Mutating an antibody Fv against a Deinococcus DUF5753 domain-containing protein

The antibody covers a surface of the Deinococcus DUF5753 domain-containing protein made of strands, loops and a helical edge. The heavy chain lies mainly over the strands, while the light chain meets the target's N-terminus and the helical edge.

Target sequence: MGWRIFATAEIRDSHATLYLTPQQTVCLRAKAGEALLLDRAYATVEDAIMDAAVQPQLPQPLYDALLDAVERRSHAEAEELRWTPQWPDDS

Starting heavy and light chains: VH: QVQLLESGAVLARPGTSVKISCKASGFTSTYEFIHWVKQRPGQGLEWIGGNLSGDDVTMYDPKFQGRVTITADTSTSTVFMELSSLRSEDTAVYYCARLSKNTLAYWGQGTLVTVSS VL: DIQMTQSPSSLSASVGDRVTITCKASQDISGLLSWYQQKPEKAPKSLIYYADRLEDGVPSRFSGSGSGTDYTLTISSLQPEDFATYYCLQLWEVPFTFGGGTKVEIK

This is the structural model for those sequences.
């Protein structure tokens, strides 16, 4: 397994990258300009998203963009679930 | 808004190095998510490598391992790609591009590197 | 590494024709595929992202579809400005890999 860029998001001067290492560790890094907002490792993508959702230093639009990107990465599963309510507005 | 401007064409000899630049401009810093793509004359596109958020995480295609280094100067919003031990098959156009949402959304104009003895 | 098999490598078509270009990935890439158009001596231009979403300013005659390993770019009614080379790119796993390209030529 190689490195995977699972999702990226950018808004104004802030950006976030959710990536997987070859060892299957999930990493979430977010910056505003050069300032580090978050740099953490997790066991799963779900854990990373749940943690990001409660970080007050992450701009809401950045989190929303990150969540949309994550949902696109799970495209096949999202297509299976499109007949039931599952997400807020993700388009 | 976002514009990527690459440095000019290079004529180089085999065994030397070349360093090309990609300067980003726009309302935000765009030195993050810069990827490099090679295109040999008359041939297709080939991904070389790219930086992740935070300059210190850079990914490369193993085919270029040991010969390519991607760096950034955050004060000038410029990303550099250095290719060493040049050979004739390195003659190509080198594009920088910025990854945004699942695509390389913005492209530089390309830098022609010609390697000749 | 993920191999992207793009077909056909070239095709000849007339203005007004429907054109279909395919990319097949060697493993499931979950829709993390983009399509590009490149004209001679110019940089590629992004057309489609997330397999089926049009970039702003791209004409509606372009469409993308597919899932899993099989992806398709369709031009519903070919126009003179559409004669170009088209590439897919998988963004699922490093190294990111392009398809071999499809040259669309005037018949």
């Amino acid at each position: 397994m190689g490195w995977r860029i699972f999702a990226t998001a950018e808004i104004r001067d802030s950006h976030a990258t959710l990536y997987l290492t070859p060892q299957q560790t999930v990493c979430l890094r977010a910056k505003a300009g050069e300032a580090l907002l978050l740099d953490r490792a997790y066991a799963t993508v779900e854990d990373a998203i749940m943690d990001a959702a409660v970080q007050p230093q992450l701009p809401q639009p950045l989190y929303d963009a990150l969540l949309d990107a994550v949902e696109r990465r799970s495209h096949a599963e999202a297509e299976e679930l499109r007949w039931t309510p599952q997400w807020p507005d993700d388009s | 808004q976002v514009q990527l401007l690459e440095s000019g064409a290079v004529l180089a000899r085999p065994g030397t190095s070349v360093k090309i630049s990609c300067k980003a401009s726009g309302f935000t810093s765009t030195y993050e998510f810069i990827h490099w793509v090679k295109q040999r004359p008359g041939q297709g596109l080939e991904w070389i490598g790219g930086n992740l958020s935070g300059d210190d995480v850079t990914m490369y295609d193993p085919k270029f391992q040991g010969r390519v280094t991607i760096t950034a100067d955050t004060s000038t919003s410029t990303v550099f790609m250095e290719l060493s031990s040049l050979r004739s098959e390195d003659t190509a156009v080198y594009y920088c591009a910025r990854l945004s949402k699942n695509t390389l959304a913005y492209w530089g104009q390309g830098t022609l590197v010609t390697v000749s003895s | 590494d993920i191999q992207m098999t793009q077909s056909p490598s070239s095709l000849s078509a007339s203005v007004g024709d429907r054109v279909t270009i395919t990319c097949k990935a060697s493993q499931d890439i979950s829709g993390l595929l983009s399509w590009y158009q490149q004209k001679p001596e110019k940089a590629p231009k992004s057309l489609i992202y997330y397999a089926d979403r049009l970039e702003d300013g791209v004409p509606s005659r372009f469409s993308g579809s597919g899932s899993g390993t099989d992806y398709t770019l369709t031009i519903s009614s070919l126009q003179p400005e559409d004669f170009a080379t088209y590439y897919c790119l998988q963004l699922w796993e490093v190294p990111f890999t392009f398809g071999g390209g499809t040259k669309v030529e005037i018949k």

All structures and outcomes here are computed, and none has been tested by experiment. Numbering runs sequentially along each chain. Antibody residues are introduced as heavy-chain or light-chain, and the partners they contact belong to the target. Each candidate is built on the working design, the best so far, and its mutations are carried forward only if it improves on that design.

1. Heavy-chain T28H and F33N replace residues resting on target D13 and H15, respectively, and light-chain W92K replaces a ring lying against R4 and R73. With these mutations, the complex is predicted to form about as readily, so the working design stays. Heavy-chain H28 hydrogen-bonds to E10 and the R12 backbone, and N33 to T17, but light-chain K92 only grazes the target. The new polar contacts may offset the lost aromatic packing.

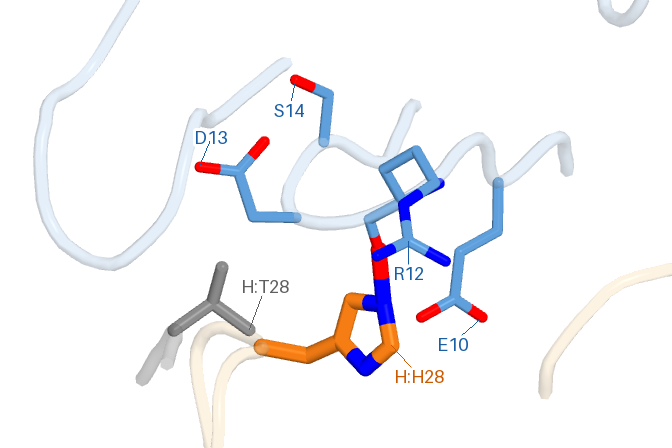
Heavy-chain T28H near target E10, R12 and D13, with the old binder laid onto the new pose, the old side chain gray, the new one orange and target residues blue. Each close-up shows one of several predicted models, with close polar atoms joined by dashes; a bond that most other predictions lack is treated as absent in the text.

2. Heavy-chain S53V alters a contact with target R29. Light-chain Y50R replaces a ring against R72, and light-chain E93I removes a salt bridge to R4 and a hydrogen bond to the G2 backbone. The variant is predicted to associate less readily and is set aside. It has no reliable modelled pose, so its contacts are unknown. Adding a positive charge and removing a negative one plausibly suits this arginine-rich surface poorly.

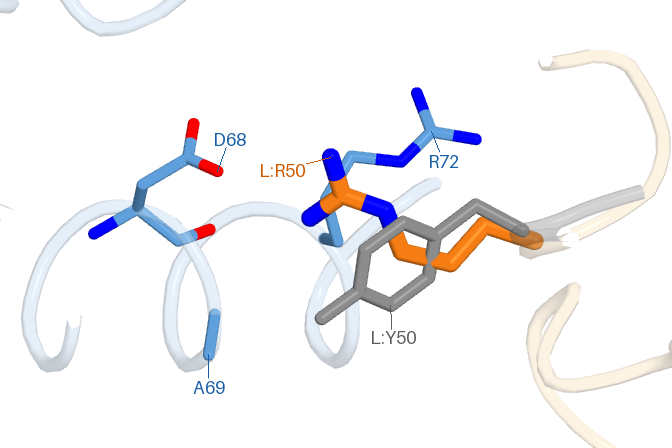
Light-chain Y50R near target D68, A69 and R72, with the variant laid onto the earlier design's pose.

3. Heavy-chain L52F enlarges a residue touching target I5 and Y19, heavy-chain S53K changes the serine against R29, and light-chain S30G trims a residue that skims R72 and R73. Predicted binding is impaired, and again no dependable pose emerges. A lysine beside target R29 and K31 could be repelled, though the other mutations may contribute.

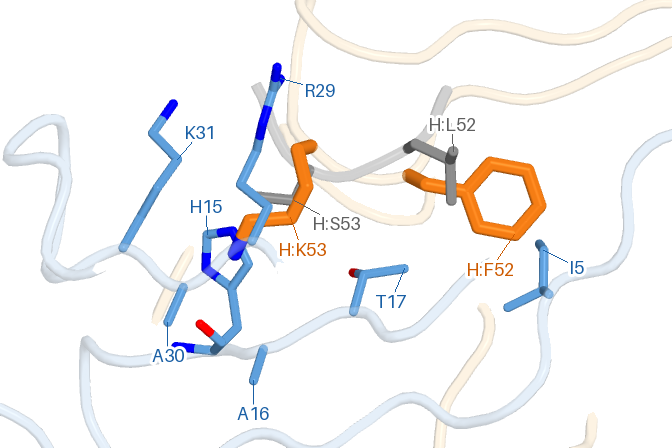
Heavy-chain L52F and S53K near target I5, T17, R29 and K31, with the variant laid onto the earlier design's pose.

4. Heavy-chain E32D shortens an acid that touches target H15 and pairs with K31, while light-chain W92Y changes the ring against R4 and R73. In the model, this pair strongly favors complex formation, and it becomes the working design. Heavy-chain D32 keeps its contacts and adds a hydrogen bond to H15. Light-chain Y92 hydrogen-bonds to R4 and lies against R4 and E77, and light-chain S30 gains a hydrogen bond to E77. Both replacements seem to position polar groups better while keeping their general chemistry, but their shares cannot be separated.

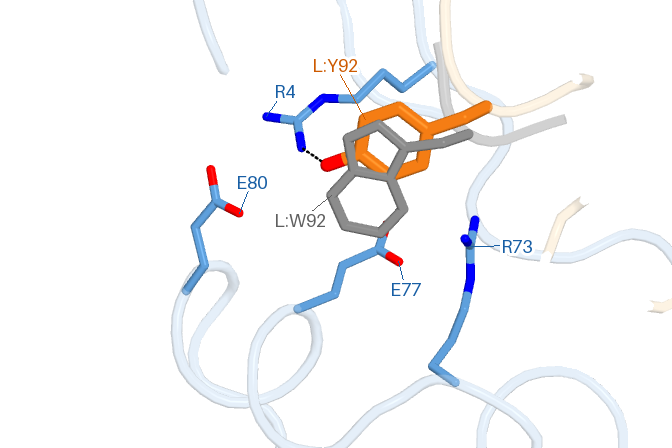
Light-chain W92Y among target R4, R73, E77 and E80.

5. Heavy-chain L52F, at the contact with target I5 and Y19, is combined with S53A and S100R in the same chain. S53 touches R29 and bonds to it through a backbone hydrogen bond, and S100 hydrogen-bonds to E10. The complex is expected to form less readily. Heavy-chain F52 keeps I5 and makes a backbone hydrogen bond with T17 but leaves Y19. A53 touches T17, Y19 and R29 without a hydrogen bond, and R100 hardly reaches E10. A shifted CDR-H2 loop may be the cost, and the added arginine brings no salt bridge in return.

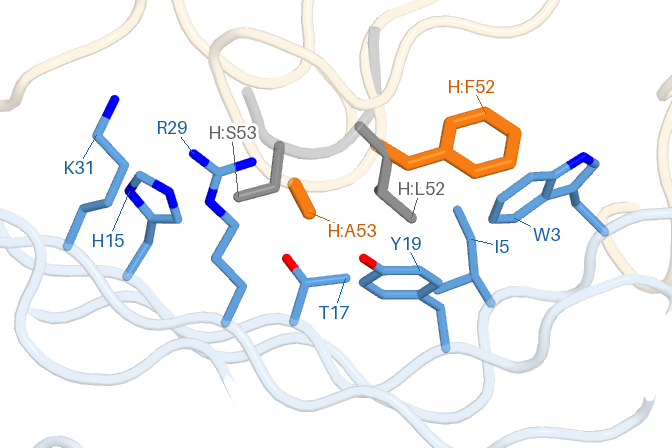
Heavy-chain S53A and L52F near target I5, T17, Y19 and R29.

6. Light-chain V94L changes a residue that lies against target W3 and bonds to it backbone to backbone, and light-chain F96S removes a ring touching I5. This candidate is predicted to associate less readily than the working design. Light-chain L94 keeps only the backbone bond, S96 makes no lasting contact, and E93 loses its bond to G2. The likely cost is poorer cover for the target's hydrophobic W3 and I5.

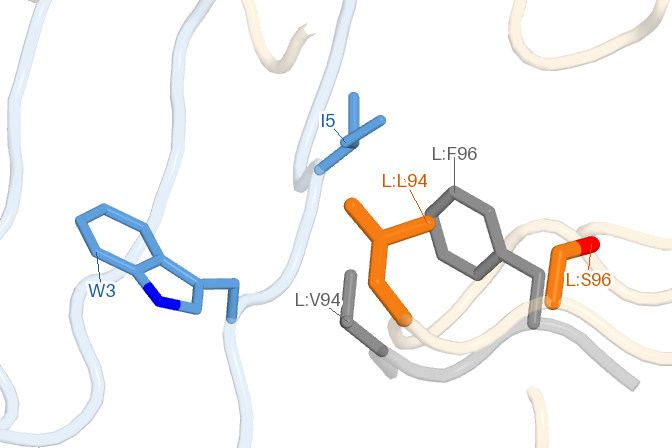
Light-chain V94L and F96S beside target W3 and I5.

7. Heavy-chain S53W puts a large ring in place of the serine at target R29, and light-chain L32K replaces a leucine against R73. Computed binding is severely impaired. Heavy-chain W53 spreads over T17, Y19, R29 and K31 but loses the hydrogen bond, while light-chain K32 leaves R73 for the F6 backbone. The wider contact does not pay off, perhaps because the ring crowds the site or the lysine adds charge near an arginine.

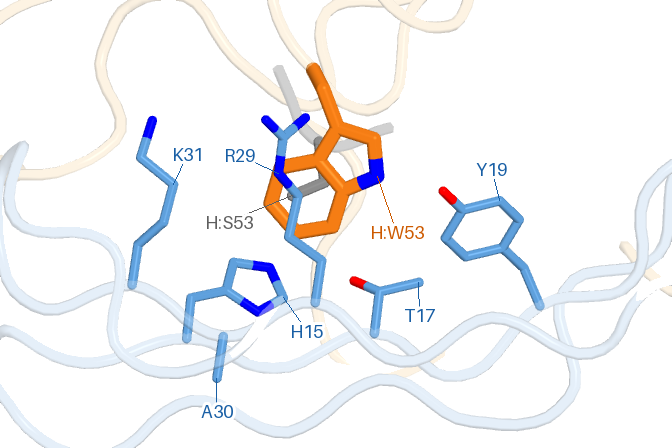
Heavy-chain S53W near target T17, Y19, R29 and K31.

8. Heavy-chain S29L changes a residue that brushes target H15, K31, G33 and E34. Heavy-chain V57G removes a side chain resting on W3 and Y19, and light-chain L32A shortens the contact with R73. These mutations appear to disfavor the modelled complex. Neither new heavy-chain residue holds a steady contact, and light-chain A32 scarcely meets R73. Heavy-chain D32 also loses its bond to H15, and D56 its salt bridge to R29. Stripping away nonpolar side chains probably loosens the fit.

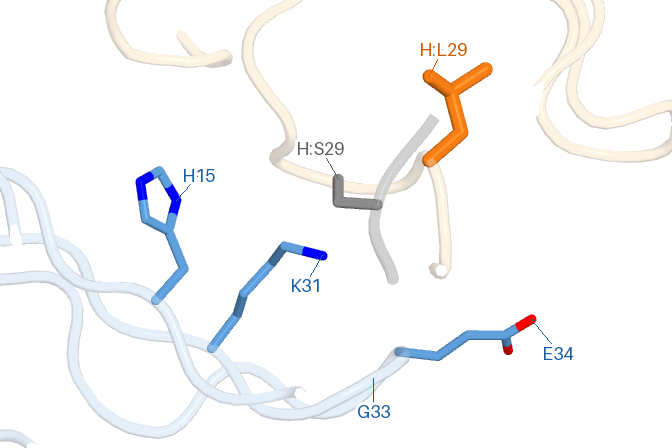
Heavy-chain S29L near target H15, K31, G33 and E34.

9. Heavy-chain S53W, at target R29, is now paired with heavy-chain R98Y, which removes a salt bridge to E10. The complex is predicted to form less readily. Heavy-chain W53 lies against Y19 and R29, and Y98 hydrogen-bonds to H15, while D32 loses its own bond to H15 and V57 leaves Y19. The tyrosine seems to trade away a charge pair for a partner that was already engaged.

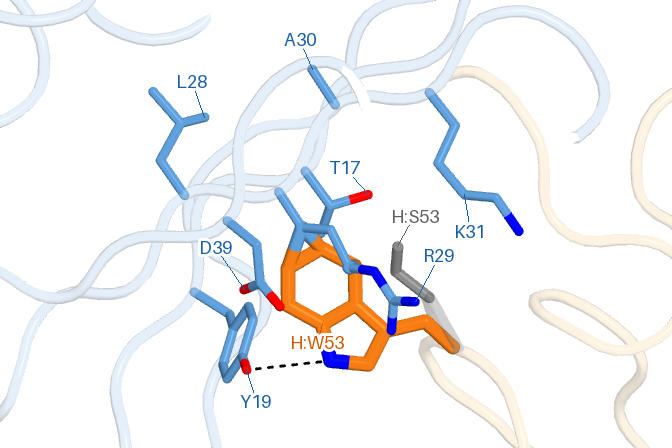
Heavy-chain S53W near target T17, Y19, R29 and K31.

10. Heavy-chain L52I reshapes the contact with target I5 and Y19, heavy-chain S100L removes a hydrogen bond to E10, and light-chain V94T adds a hydroxyl beside W3. The variant is predicted to associate more readily and becomes the working design. Heavy-chain I52 rests on T17 and Y19, M59 picks up I5, L100 lies against E10, and S53 now bonds to R29 through its side chain. Light-chain T94 keeps valine's contacts and adds a hydrogen bond to the W3 backbone, and light-chain R53 gains a salt bridge to D68. The nearly size-preserving swaps may refine the fit, though none is tested alone.

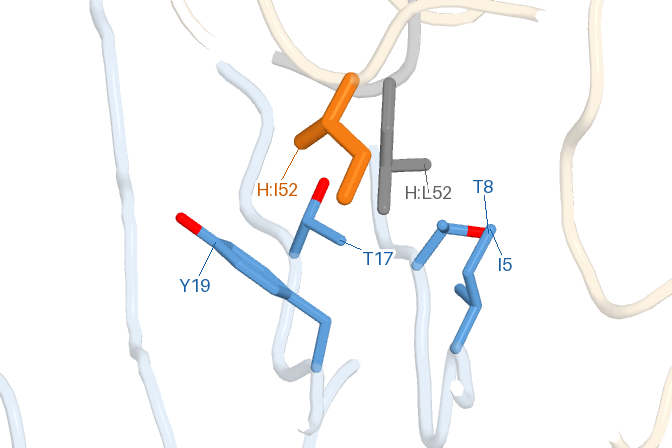
Heavy-chain L52I among target I5, T8, T17 and Y19.

11. Heavy-chain F33I removes the ring against target H15, and heavy-chain D56N neutralizes the acid paired with R29. Modelled binding is impaired. Heavy-chain I33 only brushes T8 and T17, N56 touches R29 without a salt bridge, and D32 loses its bond to H15. Asparagine keeps aspartate's shape, which suggests that charge matters there, but the missing ring could equally be responsible.

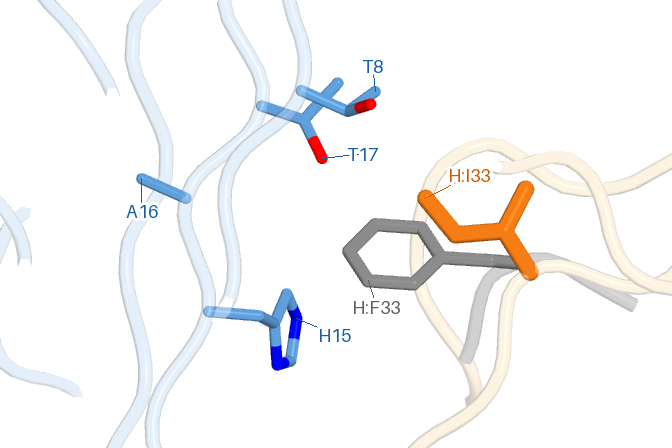
Heavy-chain F33I near target T8, H15 and T17.

12. Heavy-chain R98L and L100N both change neighbors of target E10, its salt-bridge partner and a leucine lying against it. The predictions indicate that this disfavors complex formation. Heavy-chain L98 has no stable contact, and N100 hardly meets E10. Together with candidate 9, this suggests that E10 is best met by a positive charge at heavy-chain 98.

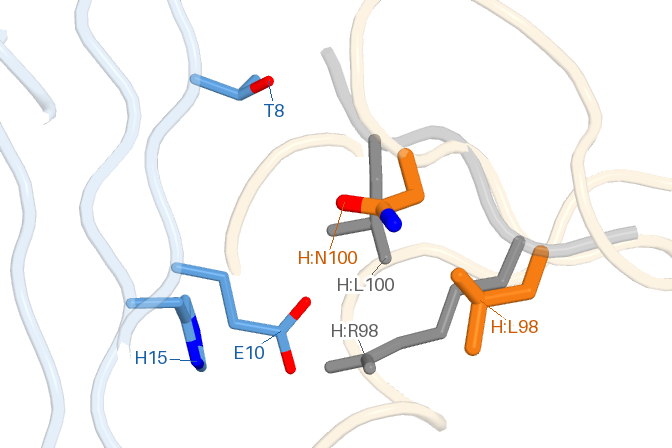
Heavy-chain L100N and R98L near target T8, E10 and H15.

13. Heavy-chain V57T adds polarity to a residue resting on target W3 and Y19, and heavy-chain L99S shrinks one that just reaches I5 and T8. The complex is expected to form far less readily. Heavy-chain T57 keeps W3 but loses Y19, S99 has no steady contact, S53 loses its bond to R29, and M59 leaves I5. The size of the drop is hard to explain from the mutated residues' contacts alone. These nonpolar side chains may also help hold the loops in shape.

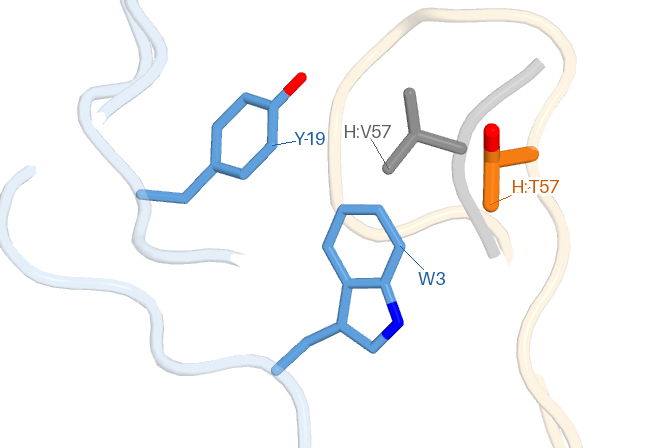
Heavy-chain V57T beside target W3 and Y19.

14. Light-chain D52E lengthens an acid paired with target R72. Light-chain R53Y replaces an arginine that pairs with D68 but also lies against the like-charged R72. This variant is predicted to associate more readily and becomes the working design. Light-chain E52 has no lasting contact and Y53 only skims R72, while heavy-chain T28 gains contact with R12. Relief of repulsion between the arginines may outweigh the lost salt bridges, though the contacts explain the gain only in part.

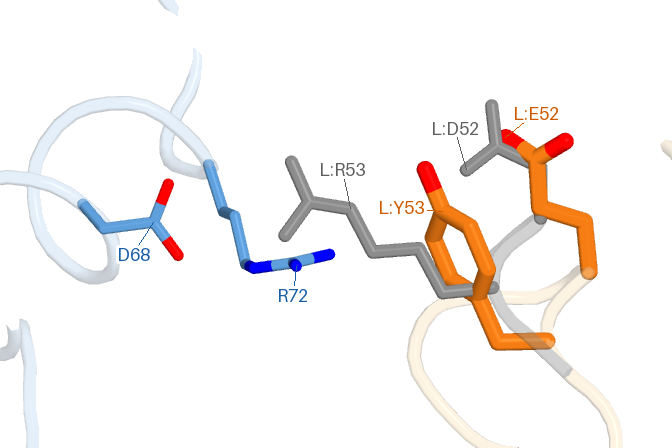
Light-chain R53Y and D52E near target D68 and R72.

15. Heavy-chain S53G removes a hydroxyl that now bonds to target R29 and K31, and light-chain Y53R restores arginine where tyrosine skims R72. Predicted binding is impaired. Heavy-chain G53 offers only a backbone hydrogen bond to R29, T28 loses R12, and S29 loses a bond to H15. Light-chain R53 again sits near R72, without pairing with D68. Both the missing hydroxyl and the renewed repulsion could contribute.

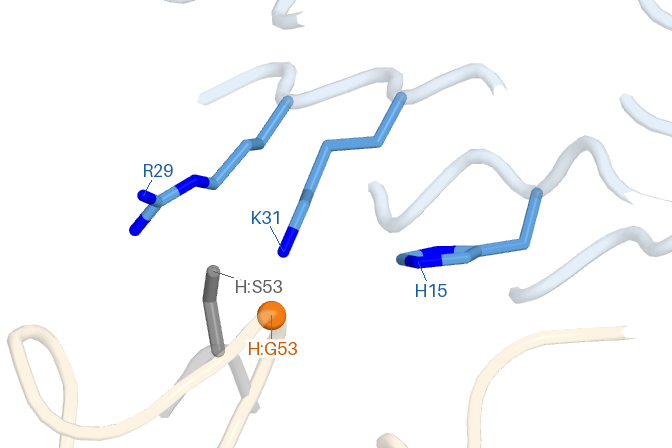
Heavy-chain S53G near target H15, R29 and K31.

16. Heavy-chain S53G, at target R29 and K31, is combined with heavy-chain T58I, where threonine grazes W3, and light-chain E52D, where glutamate has no steady contact. The set appears to disfavor the modelled complex. Heavy-chain G53 merely brushes H15 and K31, T28 loses R12 and D13, and the other new residues hold no contact. Since this candidate shares S53G with the previous one, losing the serine is the likeliest cause.

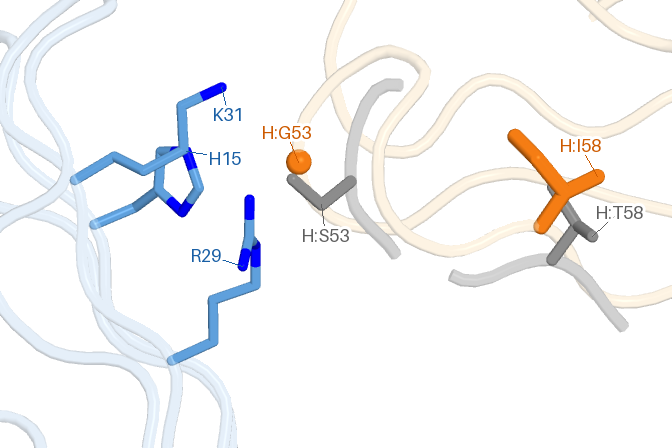
Heavy-chain S53G and T58I, with target H15, R29 and K31.

The best design overall is candidate 14, carrying heavy-chain E32D, L52I and S100L and light-chain D52E, R53Y, W92Y and V94T. It is predicted to bind far better than the start, with moderate confidence in the modelled interface.

Final heavy and light chains: VH: QVQLLESGAVLARPGTSVKISCKASGFTSTYDFIHWVKQRPGQGLEWIGGNISGDDVTMYDPKFQGRVTITADTSTSTVFMELSSLRSEDTAVYYCARLLKNTLAYWGQGTLVTVSS VL: DIQMTQSPSSLSASVGDRVTITCKASQDISGLLSWYQQKPEKAPKSLIYYAEYLEDGVPSRFSGSGSGTDYTLTISSLQPEDFATYYCLQLYETPFTFGGGTKVEIK

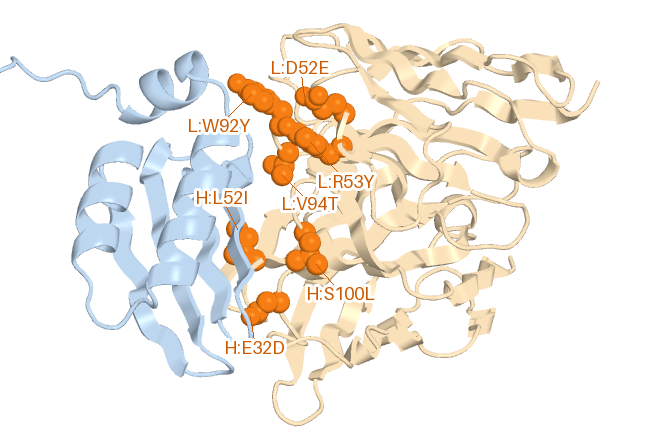
The whole final complex, with the target pale blue, the binder pale orange and side chains that differ from the start as orange spheres.

Because the mutations come in groups, the preferences at single positions remain inferences. The predictions favor matched charges: aspartates at heavy-chain 32 and 56 for target K31 and R29, arginine at heavy-chain 98 for E10, and glutamate at light-chain 93 for R4. They favor nonpolar cover for target W3, I5 and Y19 from heavy-chain I52, V57 and M59 and light-chain F96, along with heavy-chain F33 against H15 and light-chain L32 against R73. Hydroxyls suit light-chain 92 and 94, where tyrosine bonds to R4 and threonine to the W3 backbone. Heavy-chain 53 appears to need a small hydrogen-bonding serine, since every candidate replacing it fares worse. The predictions argue against adding positive charge near target R29, R72 or R73, and against shrinking heavy-chain V57 and L99 or making them polar.